Engineer: What is the target, and what are we starting from? I have a TetR-like C-terminal domain from unclassified Hydrogenophilales, possibly one domain of a longer protein.
Target sequence: MISKAFAEDVPPLARLERFLDMAYLFQKQLKAHAGHILGCPFGNLANELSTQDDPIREKIQHIFAKLQNLLGGVLLAAQEAGDLAEDIDAGATAKAMLAYFEGVMLLAKNQNEPEVIRQLLPTMAQIRVTKR
The binder is a nanobody, numbered straight along the chain.
Starting design: EVQLQASGGGFVQPGGSLRLSCAASGSTLSDGIVGWFRQAPGKEREFVSAILNLYLVISYYADSVKGRFTISRDNSKNTVYLQMNSLRAEDTATYYCAPFLLFFFVPPEDYWGQGTQVTVSS

Backbone model:
């Protein structure tokens, strides 16, 4: 339903920007009603448990791989549409984007300030890693 | 694609209890997070509770419901529950549940489905 609504009518990079806006609005809503920015639950678990619980570490690795694949798919679609240069490494760029996303969520959670997300997260869409 | 259906709403007096259910159709809740949201007439949709169930169970609650509501999961029934105790008039709303992949994104309004009505009135 969501993928259908955005995939056909919205250019791939614009879809990414919309998803980033939605992430901001969700974290802002969580602060309004839970008292705190909760951040990314998978990033939180990765930071807290990766050295203490191998089954959880491995599950979180799998979830991050799924998220990287989703981002990579958006970038490949942008290359097919001519909106992203062919010399961009879609996989490496998706990985860098996910790392940036998790860093922004960590900072917003630590500062308990949703505007950190609004200020920083749009830069994620500008990240590019060139093929070597 | 996972579709979630909220049910179990009803009419209840202040101080009463209800248990809402969020059942998946077609596939499992395999990646482990479900959120409950509610919307009263004329108000914006607000977060109520969420459960993350990977290897470790982690529950989140809005401040307005802490101590009164309990979220739980029964994997054998592929269902998440919201036990609502000590209900108050301000808990009156349509309650919705949504799956994990949408937790990073605020879903468009047409994604939320029908929800289940909870009415708390004397």

Analyst: Proteins of the TetR family are typically transcriptional repressors. The site here is mostly oily and helical: Phe19, Met22, Ala23, Phe26, Leu67, Leu70 and Phe101 sit on helices, and Leu38 and Cys40 on loops. Polar Gln29 and His33 and charged Lys59 add variety. Every effect on binding described here comes from a structure prediction model, not a laboratory test.

Engineer: The first mutant puts glycine in place of Phe103 and leucine in place of Val106, both in the third binding loop (CDR3). The start has no trustworthy modelled pose, so the old contacts are unknown. How does the pair compare with the start?

Analyst: It probably outperforms it, and becomes the working design. Leu106 now packs against the target's Phe26, while Gly103 only grazes Phe42. Leucine's extra bulk over valine may help fill the oily surface, but the two mutations can't be separated.

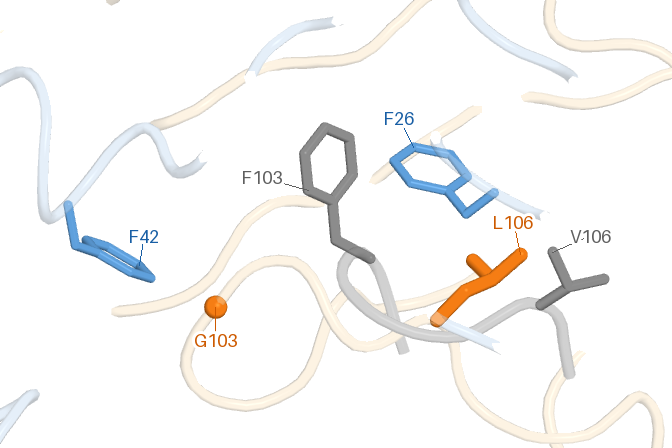
Glycine in place of Phe103 and leucine in place of Val106, near target Phe26 and Phe42, with old side chains gray, new ones orange, target residues blue and the old binder laid onto the new pose. Each close-up shows one of several predicted models, with close polar atoms joined by dashes; the text counts only contacts that most of the models share.

Engineer: Next, three CDR3 mutations together: leucine in place of Phe104, isoleucine in place of Leu106, alanine in place of Asp110. Phe104 packs on the target's Cys40 and Pro41, Leu106 on Phe26, and Asp110 brushes Lys4. Does this mutant bind any differently?

Analyst: Essentially no differently, by prediction, so the working design stays. Leu104 keeps Cys40 and adds Phe101, Ile106 has no lasting contact, and Ala110 grazes Ser3. Gains and losses may be cancelling out, though the contacts don't prove it.

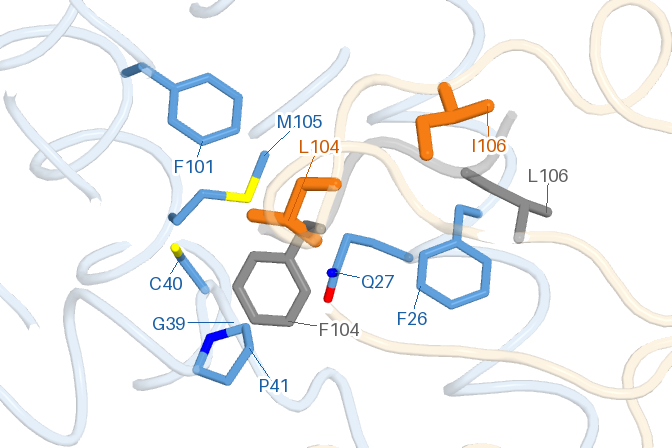
Leucine in place of Phe104 and isoleucine in place of Leu106, with target Phe26, Cys40, Pro41 and Phe101 among the residues drawn.

Engineer: Now methionine in place of Ile33, in CDR1, where the isoleucine packs on the target's Pro41. Is predicted binding worse or better?

Analyst: Better, in the model, and the mutation is kept. Met33 packs on Leu38 instead. Elsewhere, the binder's Phe47 gains Phe26 and a backbone hydrogen bond to Gln29, and Leu102 gains Leu70, while Tyr111 loses Met1. Methionine's longer oily side chain probably suits this patch.

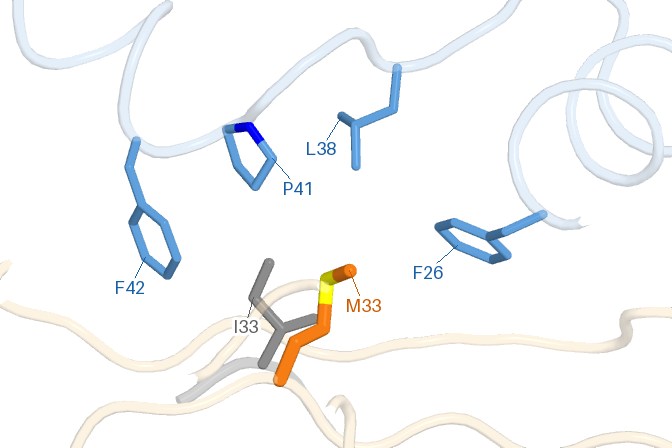
Methionine in place of Ile33, with target Phe26, Leu38, Pro41 and Phe42.

Engineer: Phe105, in CDR3, packs on the target's Phe19, Ala23 and Phe101. Hypothetically, would aspartate in place of Phe105 leave the binder worse or better at holding the target?

Analyst: Far worse, by prediction, so the working design keeps Phe105. The model gives Asp105 no dependable placement. The likely reason is charge: aspartate finds no partner among those oily neighbors.

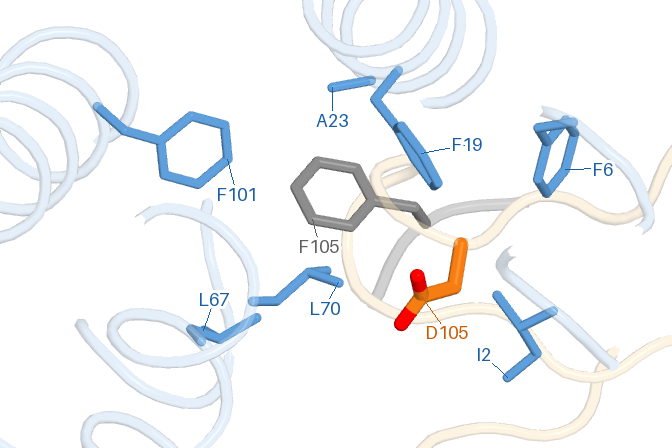
Aspartate in place of Phe105, laid onto the earlier design's pose, with target Phe19, Ala23 and Phe101 among the residues drawn.

Engineer: Same position, but leucine in place of Phe105. Up, down or flat?

Analyst: Up, by prediction, and leucine is carried forward. Leu105 holds Phe19 and Ala23 and trades Phe101 for Met22. Around it, the binder's Leu101 gains Met22, and both Phe37 and Phe47 pack on Gln29, though Phe37 gives up Phe26. A smaller, still oily side chain probably fits better here.

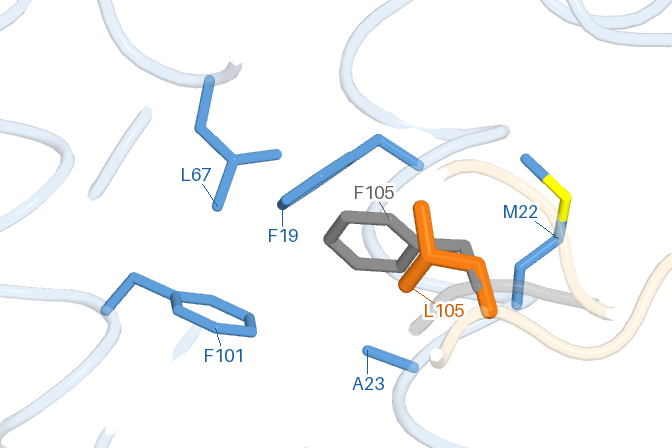
Leucine in place of Phe105, with target Phe19, Met22, Ala23, Leu67 and Phe101.

Engineer: Another triple: phenylalanine in place of Leu52 in CDR2, plus asparagine in place of Gly103 and isoleucine in place of Phe104 in CDR3. Leu52 packs on the target's Phe42, which Gly103 grazes. Phe104 reaches Cys40, Pro41, Phe42, Leu67 and Phe101. How does the mutant compare with the working design?

Analyst: It probably underperforms it by a wide margin, and none of the three is kept. The binder adopts a different pose: Phe52 on Pro41, Asn103 on Phe6, and Ile104 on Phe6, Arg18, Phe19 and Met22. Isoleucine lacks phenylalanine's aromatic ring, which may cost the old anchorage, but no single mutation can be blamed.

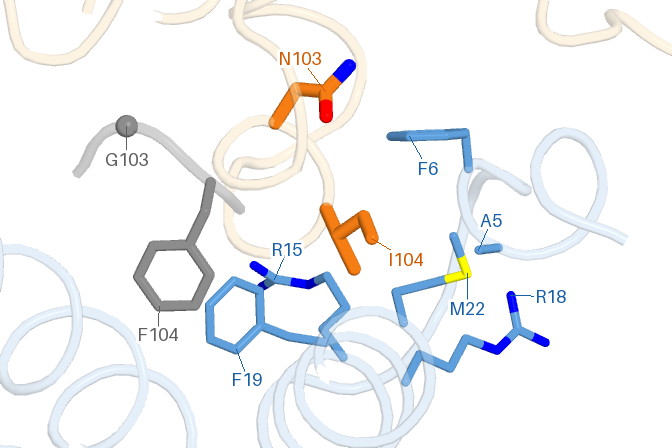
Asparagine in place of Gly103 and isoleucine in place of Phe104, with the old binder laid onto the new pose and target Phe6, Arg18, Phe19 and Met22 among the residues drawn.

Engineer: Now tyrosine in place of Phe104, serine in place of Leu105 and proline in place of Tyr111, all in CDR3. Phe104 has the five contacts just listed, Leu105 packs on the target's Phe19, Met22 and Ala23, and Tyr111 on Met1 and Lys4. Would this mutant bind differently?

Analyst: Yes, much more weakly, as modelled, so the working design stands. None of the three new residues is placed with any confidence. Serine is small and polar, a poor match for the oily surface under Leu105, but the loss belongs to the trio.

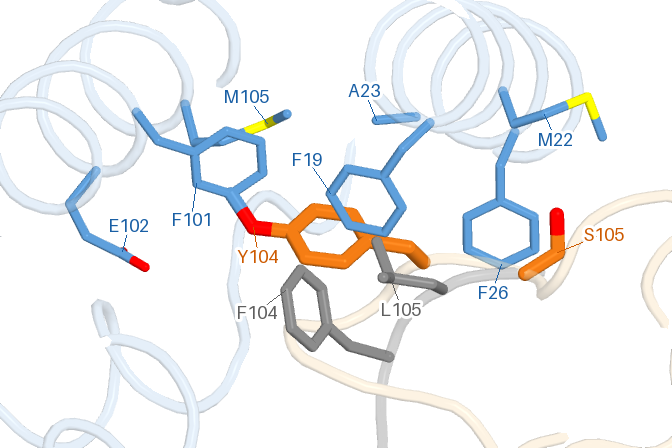
Tyrosine in place of Phe104 and serine in place of Leu105, with target Phe19, Met22, Ala23 and Phe101 among the residues drawn.

Engineer: Consider serine in place of Leu102, alone. This CDR3 leucine packs on the target's Ile2, Leu67 and Leu70. Worse or better?

Analyst: Far worse, by prediction; Leu102 stays. Ser102 retains only Leu67, and the pose shifts. Met33 loses Phe26, Phe37 loses Gln29, Phe47 loses His33, and the binder's Asp110 lands near Glu8, a like charge. Serine is probably too small and polar to replace leucine here.

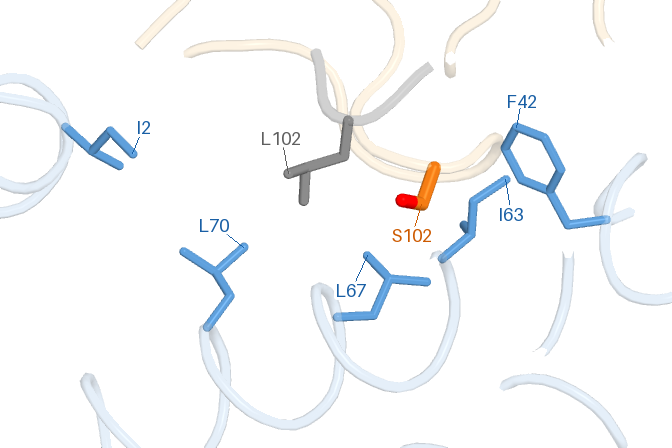
Serine in place of Leu102, with target Ile2, Phe42, Ile63, Leu67 and Leu70.

Engineer: Pro108, late in CDR3, packs on the target's Met22. Hypothetically, would lysine in place of Pro108 strengthen binding or weaken it?

Analyst: Weaken it greatly, in the predictions, and the proline stays. Lys108 finds no stable contact. Leu52 gains Pro41, Ile58 gains Leu45 and Leu101 gains Phe19, but Met33 and Phe47 lose Phe26, and Phe37 loses Gln29. Losing the Met22 contact probably matters, and lysine's charge offers nothing oily in return.

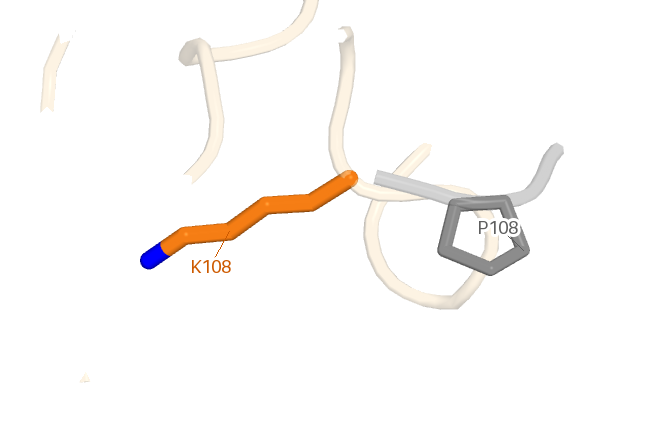
Lysine in place of Pro108, with the old binder laid onto the new pose and no target residue close enough to be drawn.

Engineer: Back to 105, with tyrosine in place of Leu105, which packs on the target's Phe19, Met22 and Ala23. Up, down or flat?

Analyst: Steeply down, by prediction, so leucine remains. Tyr105 keeps only Met22 and the pose shifts. Phe37 loses Gln29, Phe47 loses its backbone hydrogen bond to Gln29, and Leu101 loses Met22. Phenylalanine was tolerated here, so tyrosine's added polar hydroxyl is a likelier culprit than its ring.

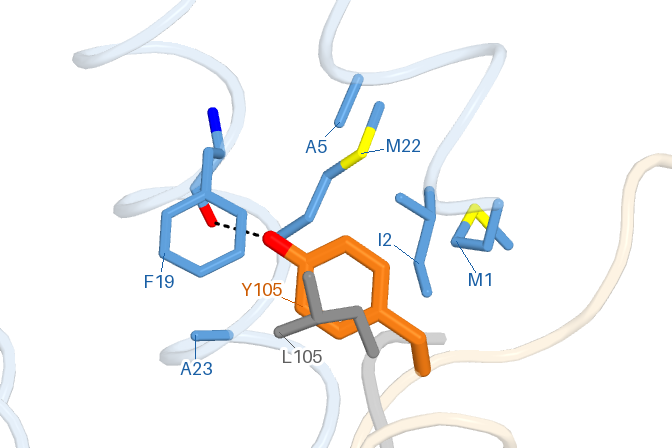
Tyrosine in place of Leu105, with target Phe19, Met22 and Ala23 among the residues drawn.

Engineer: Next, serine in place of Leu102 again, now with valine in place of Phe104. Leu102 packs on the target's Ile2, Leu67 and Leu70; Phe104 on Cys40, Pro41, Phe42, Leu67 and Phe101. How does the double mutant compare?

Analyst: It probably falls far short of the working design, which is unchanged. Ser102 keeps Leu67, and Val104 touches Ala23 and Phe101. Met33 loses Phe26 and Leu101 loses Met22. Serine alone was already predicted to be very harmful, so valine's share is unclear.

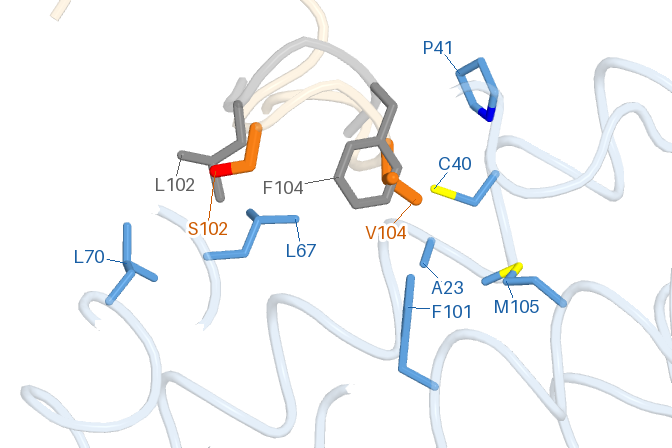
Serine in place of Leu102 and valine in place of Phe104, with target Ala23, Cys40, Pro41, Leu67 and Phe101 among the residues drawn.

Engineer: Isoleucine in place of Leu106 appeared earlier in a triple. Alone, would it change binding? Leu106 packs on the target's Phe26.

Analyst: Yes, more weakly, by prediction, so leucine stays. Ile106 still packs on Phe26, and Ile58 gains Leu45. But Met33 loses Phe26, Phe37 loses Gln29, and Phe47 loses its backbone hydrogen bond there. The two side chains are equally oily, so the contact at 106 doesn't explain the drop; the losses around it may.

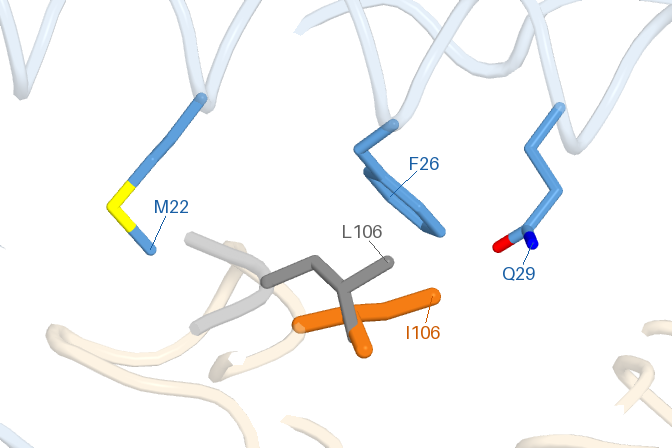
Isoleucine in place of Leu106, with target Met22, Phe26 and Gln29.

Engineer: Position 108 again: leucine in place of Pro108, which packs on the target's Met22. Worse or better?

Analyst: Far worse, as modelled; the proline is kept. Leu108 makes no steady contact. Leu52 gains Pro41, Leu105 gains Phe101 and Leu106 gains Met22, yet Met33 loses Phe26, and Phe37 and Phe47 lose their Gln29 contact and backbone hydrogen bond respectively. Leucine is uncharged, so charge can't be the whole story at 108. Both replacements lose Pro108's own hold on Met22.

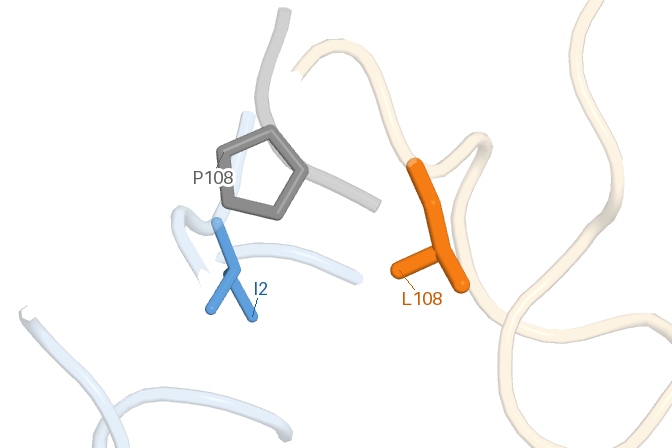
Leucine in place of Pro108, with the old binder laid onto the new pose and target Ile2 drawn.

Engineer: Now arginine in place of Gly103 and tryptophan in place of Tyr111. Gly103 brushes the target's Phe42; Tyr111 packs on Met1 and Lys4. Hypothetically, better or worse?

Analyst: Far worse, by prediction, and neither is adopted. The pose is a different one, with Arg103 making no steady contact and Trp111 on Arg15. Both side chains are larger than those they replace, which may disturb the fit, but their effects can't be told apart.

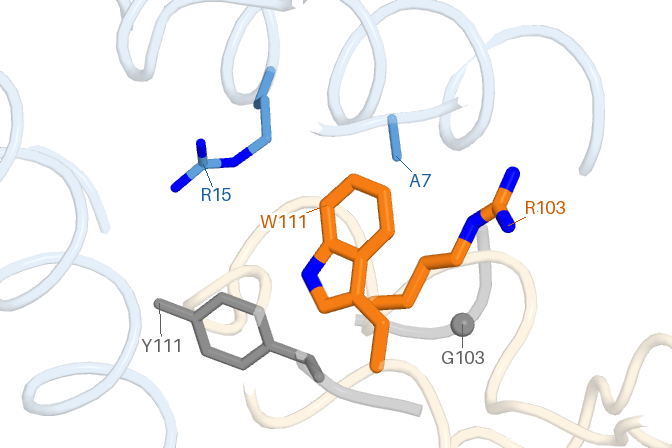
Arginine in place of Gly103 and tryptophan in place of Tyr111, with the old binder laid onto the new pose and target Ala7 and Arg15 drawn.

Engineer: Another pair: tryptophan in place of Gly103, and valine in place of Leu106. Gly103 skims the target's Phe42, and Leu106 packs on Phe26. Up, down or flat?

Analyst: Sharply down, in the model, so the working design holds. Trp103 merely skims Phe26, Val106 has no stable contact, and the pose shifts. Phe37 loses Gln29, and Phe47 loses both His33 and its backbone hydrogen bond to Gln29. Tryptophan's bulk may be hard to accommodate, though valine could share the blame.

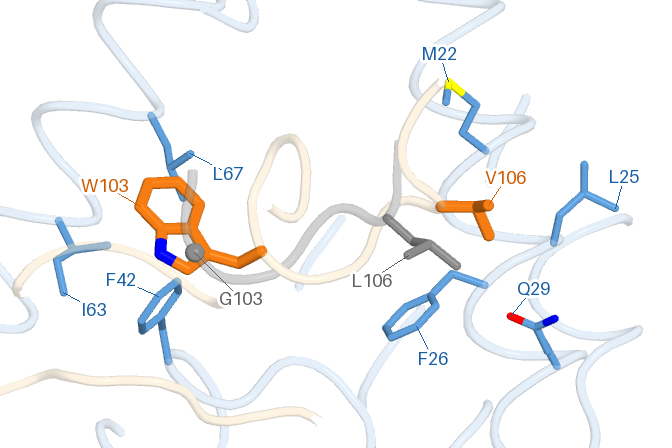
Tryptophan in place of Gly103 and valine in place of Leu106, with target Met22, Phe26, Gln29 and Phe42 among the residues drawn.

Engineer: Next, isoleucine in place of Leu54 and phenylalanine in place of Leu56, both in CDR2, with phenylalanine in place of Leu101 in CDR3. Leu54 packs on the target's Phe42 and Lys59, Leu56 lightly touches Leu45, Leu49 and Ile56, and Leu101 packs on Met1, Ile2 and Met22. How does the triple compare?

Analyst: It probably outperforms the working design and replaces it. Ile54 moves to Leu45, Phe56 packs firmly on the three residues Leu56 only touched, and Phe101 keeps Ile2 and Met22. Phenylalanine's larger oily surface at 56 probably helps, but the credit is shared.

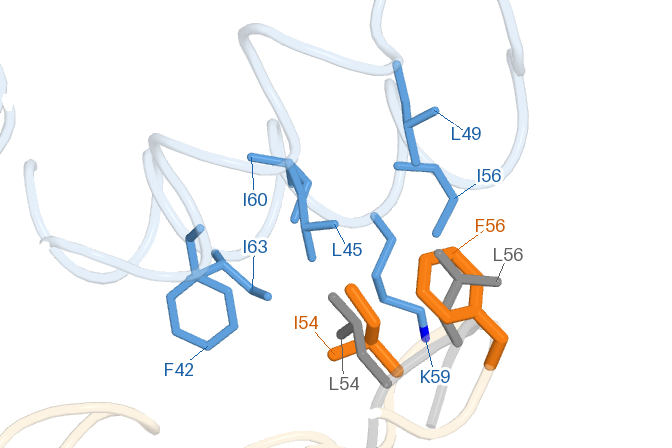
Isoleucine in place of Leu54 and phenylalanine in place of Leu56, with target Leu45, Leu49, Ile56 and Lys59 among the residues drawn.

Engineer: In this new background, try serine in place of Leu102 once more. The leucine now only lightly touches the target's Ile2, Phe19, Phe42, Leu67 and Leu70. Does binding change?

Analyst: Yes, it becomes far weaker, by prediction, so Leu102 stays. Ser102 grazes Leu67 alone and the pose shifts. The binder's Asp31 swaps Lys59 for a salt bridge with Lys66, Asp63 gains His33 and Phe101 gains Leu67, but Met33 loses Phe26 and Phe37 loses Gln29. Again, serine is probably too small and polar.

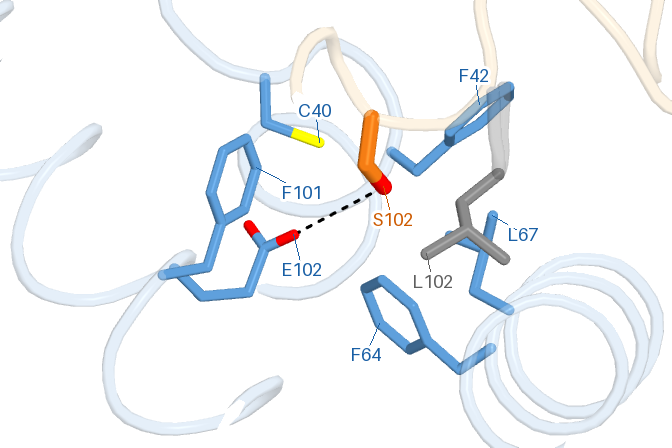
Serine in place of Leu102, with the old binder laid onto the new pose and target Phe42, Leu67 and Phe101 among the residues drawn.

Engineer: So which design is best overall?

Analyst: The working design with isoleucine at 54 and phenylalanine at 56 and 101. It also carries Met33, Gly103, Leu105 and Leu106. It is predicted to bind far better than the start, with moderate confidence in its interface.
Final design: EVQLQASGGGFVQPGGSLRLSCAASGSTLSDGMVGWFRQAPGKEREFVSAILNIYFVISYYADSVKGRFTISRDNSKNTVYLQMNSLRAEDTATYYCAPFFLGFLLPPEDYWGQGTQVTVSS

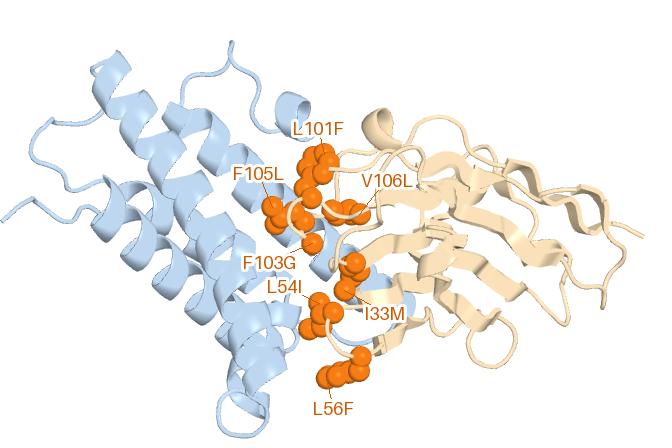
The whole final complex, with the target pale blue, the binder pale orange and side chains that differ from the start shown as orange spheres.

Engineer: What does this target want from a binder?

Analyst: The predictions favor a closely fitted, oily CDR3. At 105, leucine does best against Phe19, Met22 and Ala23; phenylalanine is second, while aspartate and tyrosine each fail alone. Leu102 should stay, since serine fails in both backgrounds. So should Pro108, since neither lysine nor leucine replaces it. Leu106 is favored over isoleucine, though that swap looked neutral within a triple.

Other lessons are less certain. Phe104 spans Cys40, Pro41, Phe42, Leu67 and Phe101; leucine there was tolerated in a triple, while isoleucine, valine and tyrosine appeared only in failing combinations. Gly103 and Tyr111 also look worth keeping, but their replacements were never tested alone.

Beyond CDR3, methionine is favored at 33, near Phe26 and Leu38. Ile54 and Phe56 cover Leu45, Leu49 and Ile56, but were credited only alongside Phe101. In the framework, Phe37 and Phe47 pack on Phe26 and Gln29, while in CDR1 Asp31 pairs with Lys59, showing where charge can fit. What to avoid is charge or added polarity at the oily center, and any swap judged by oiliness alone: shape seems to matter too.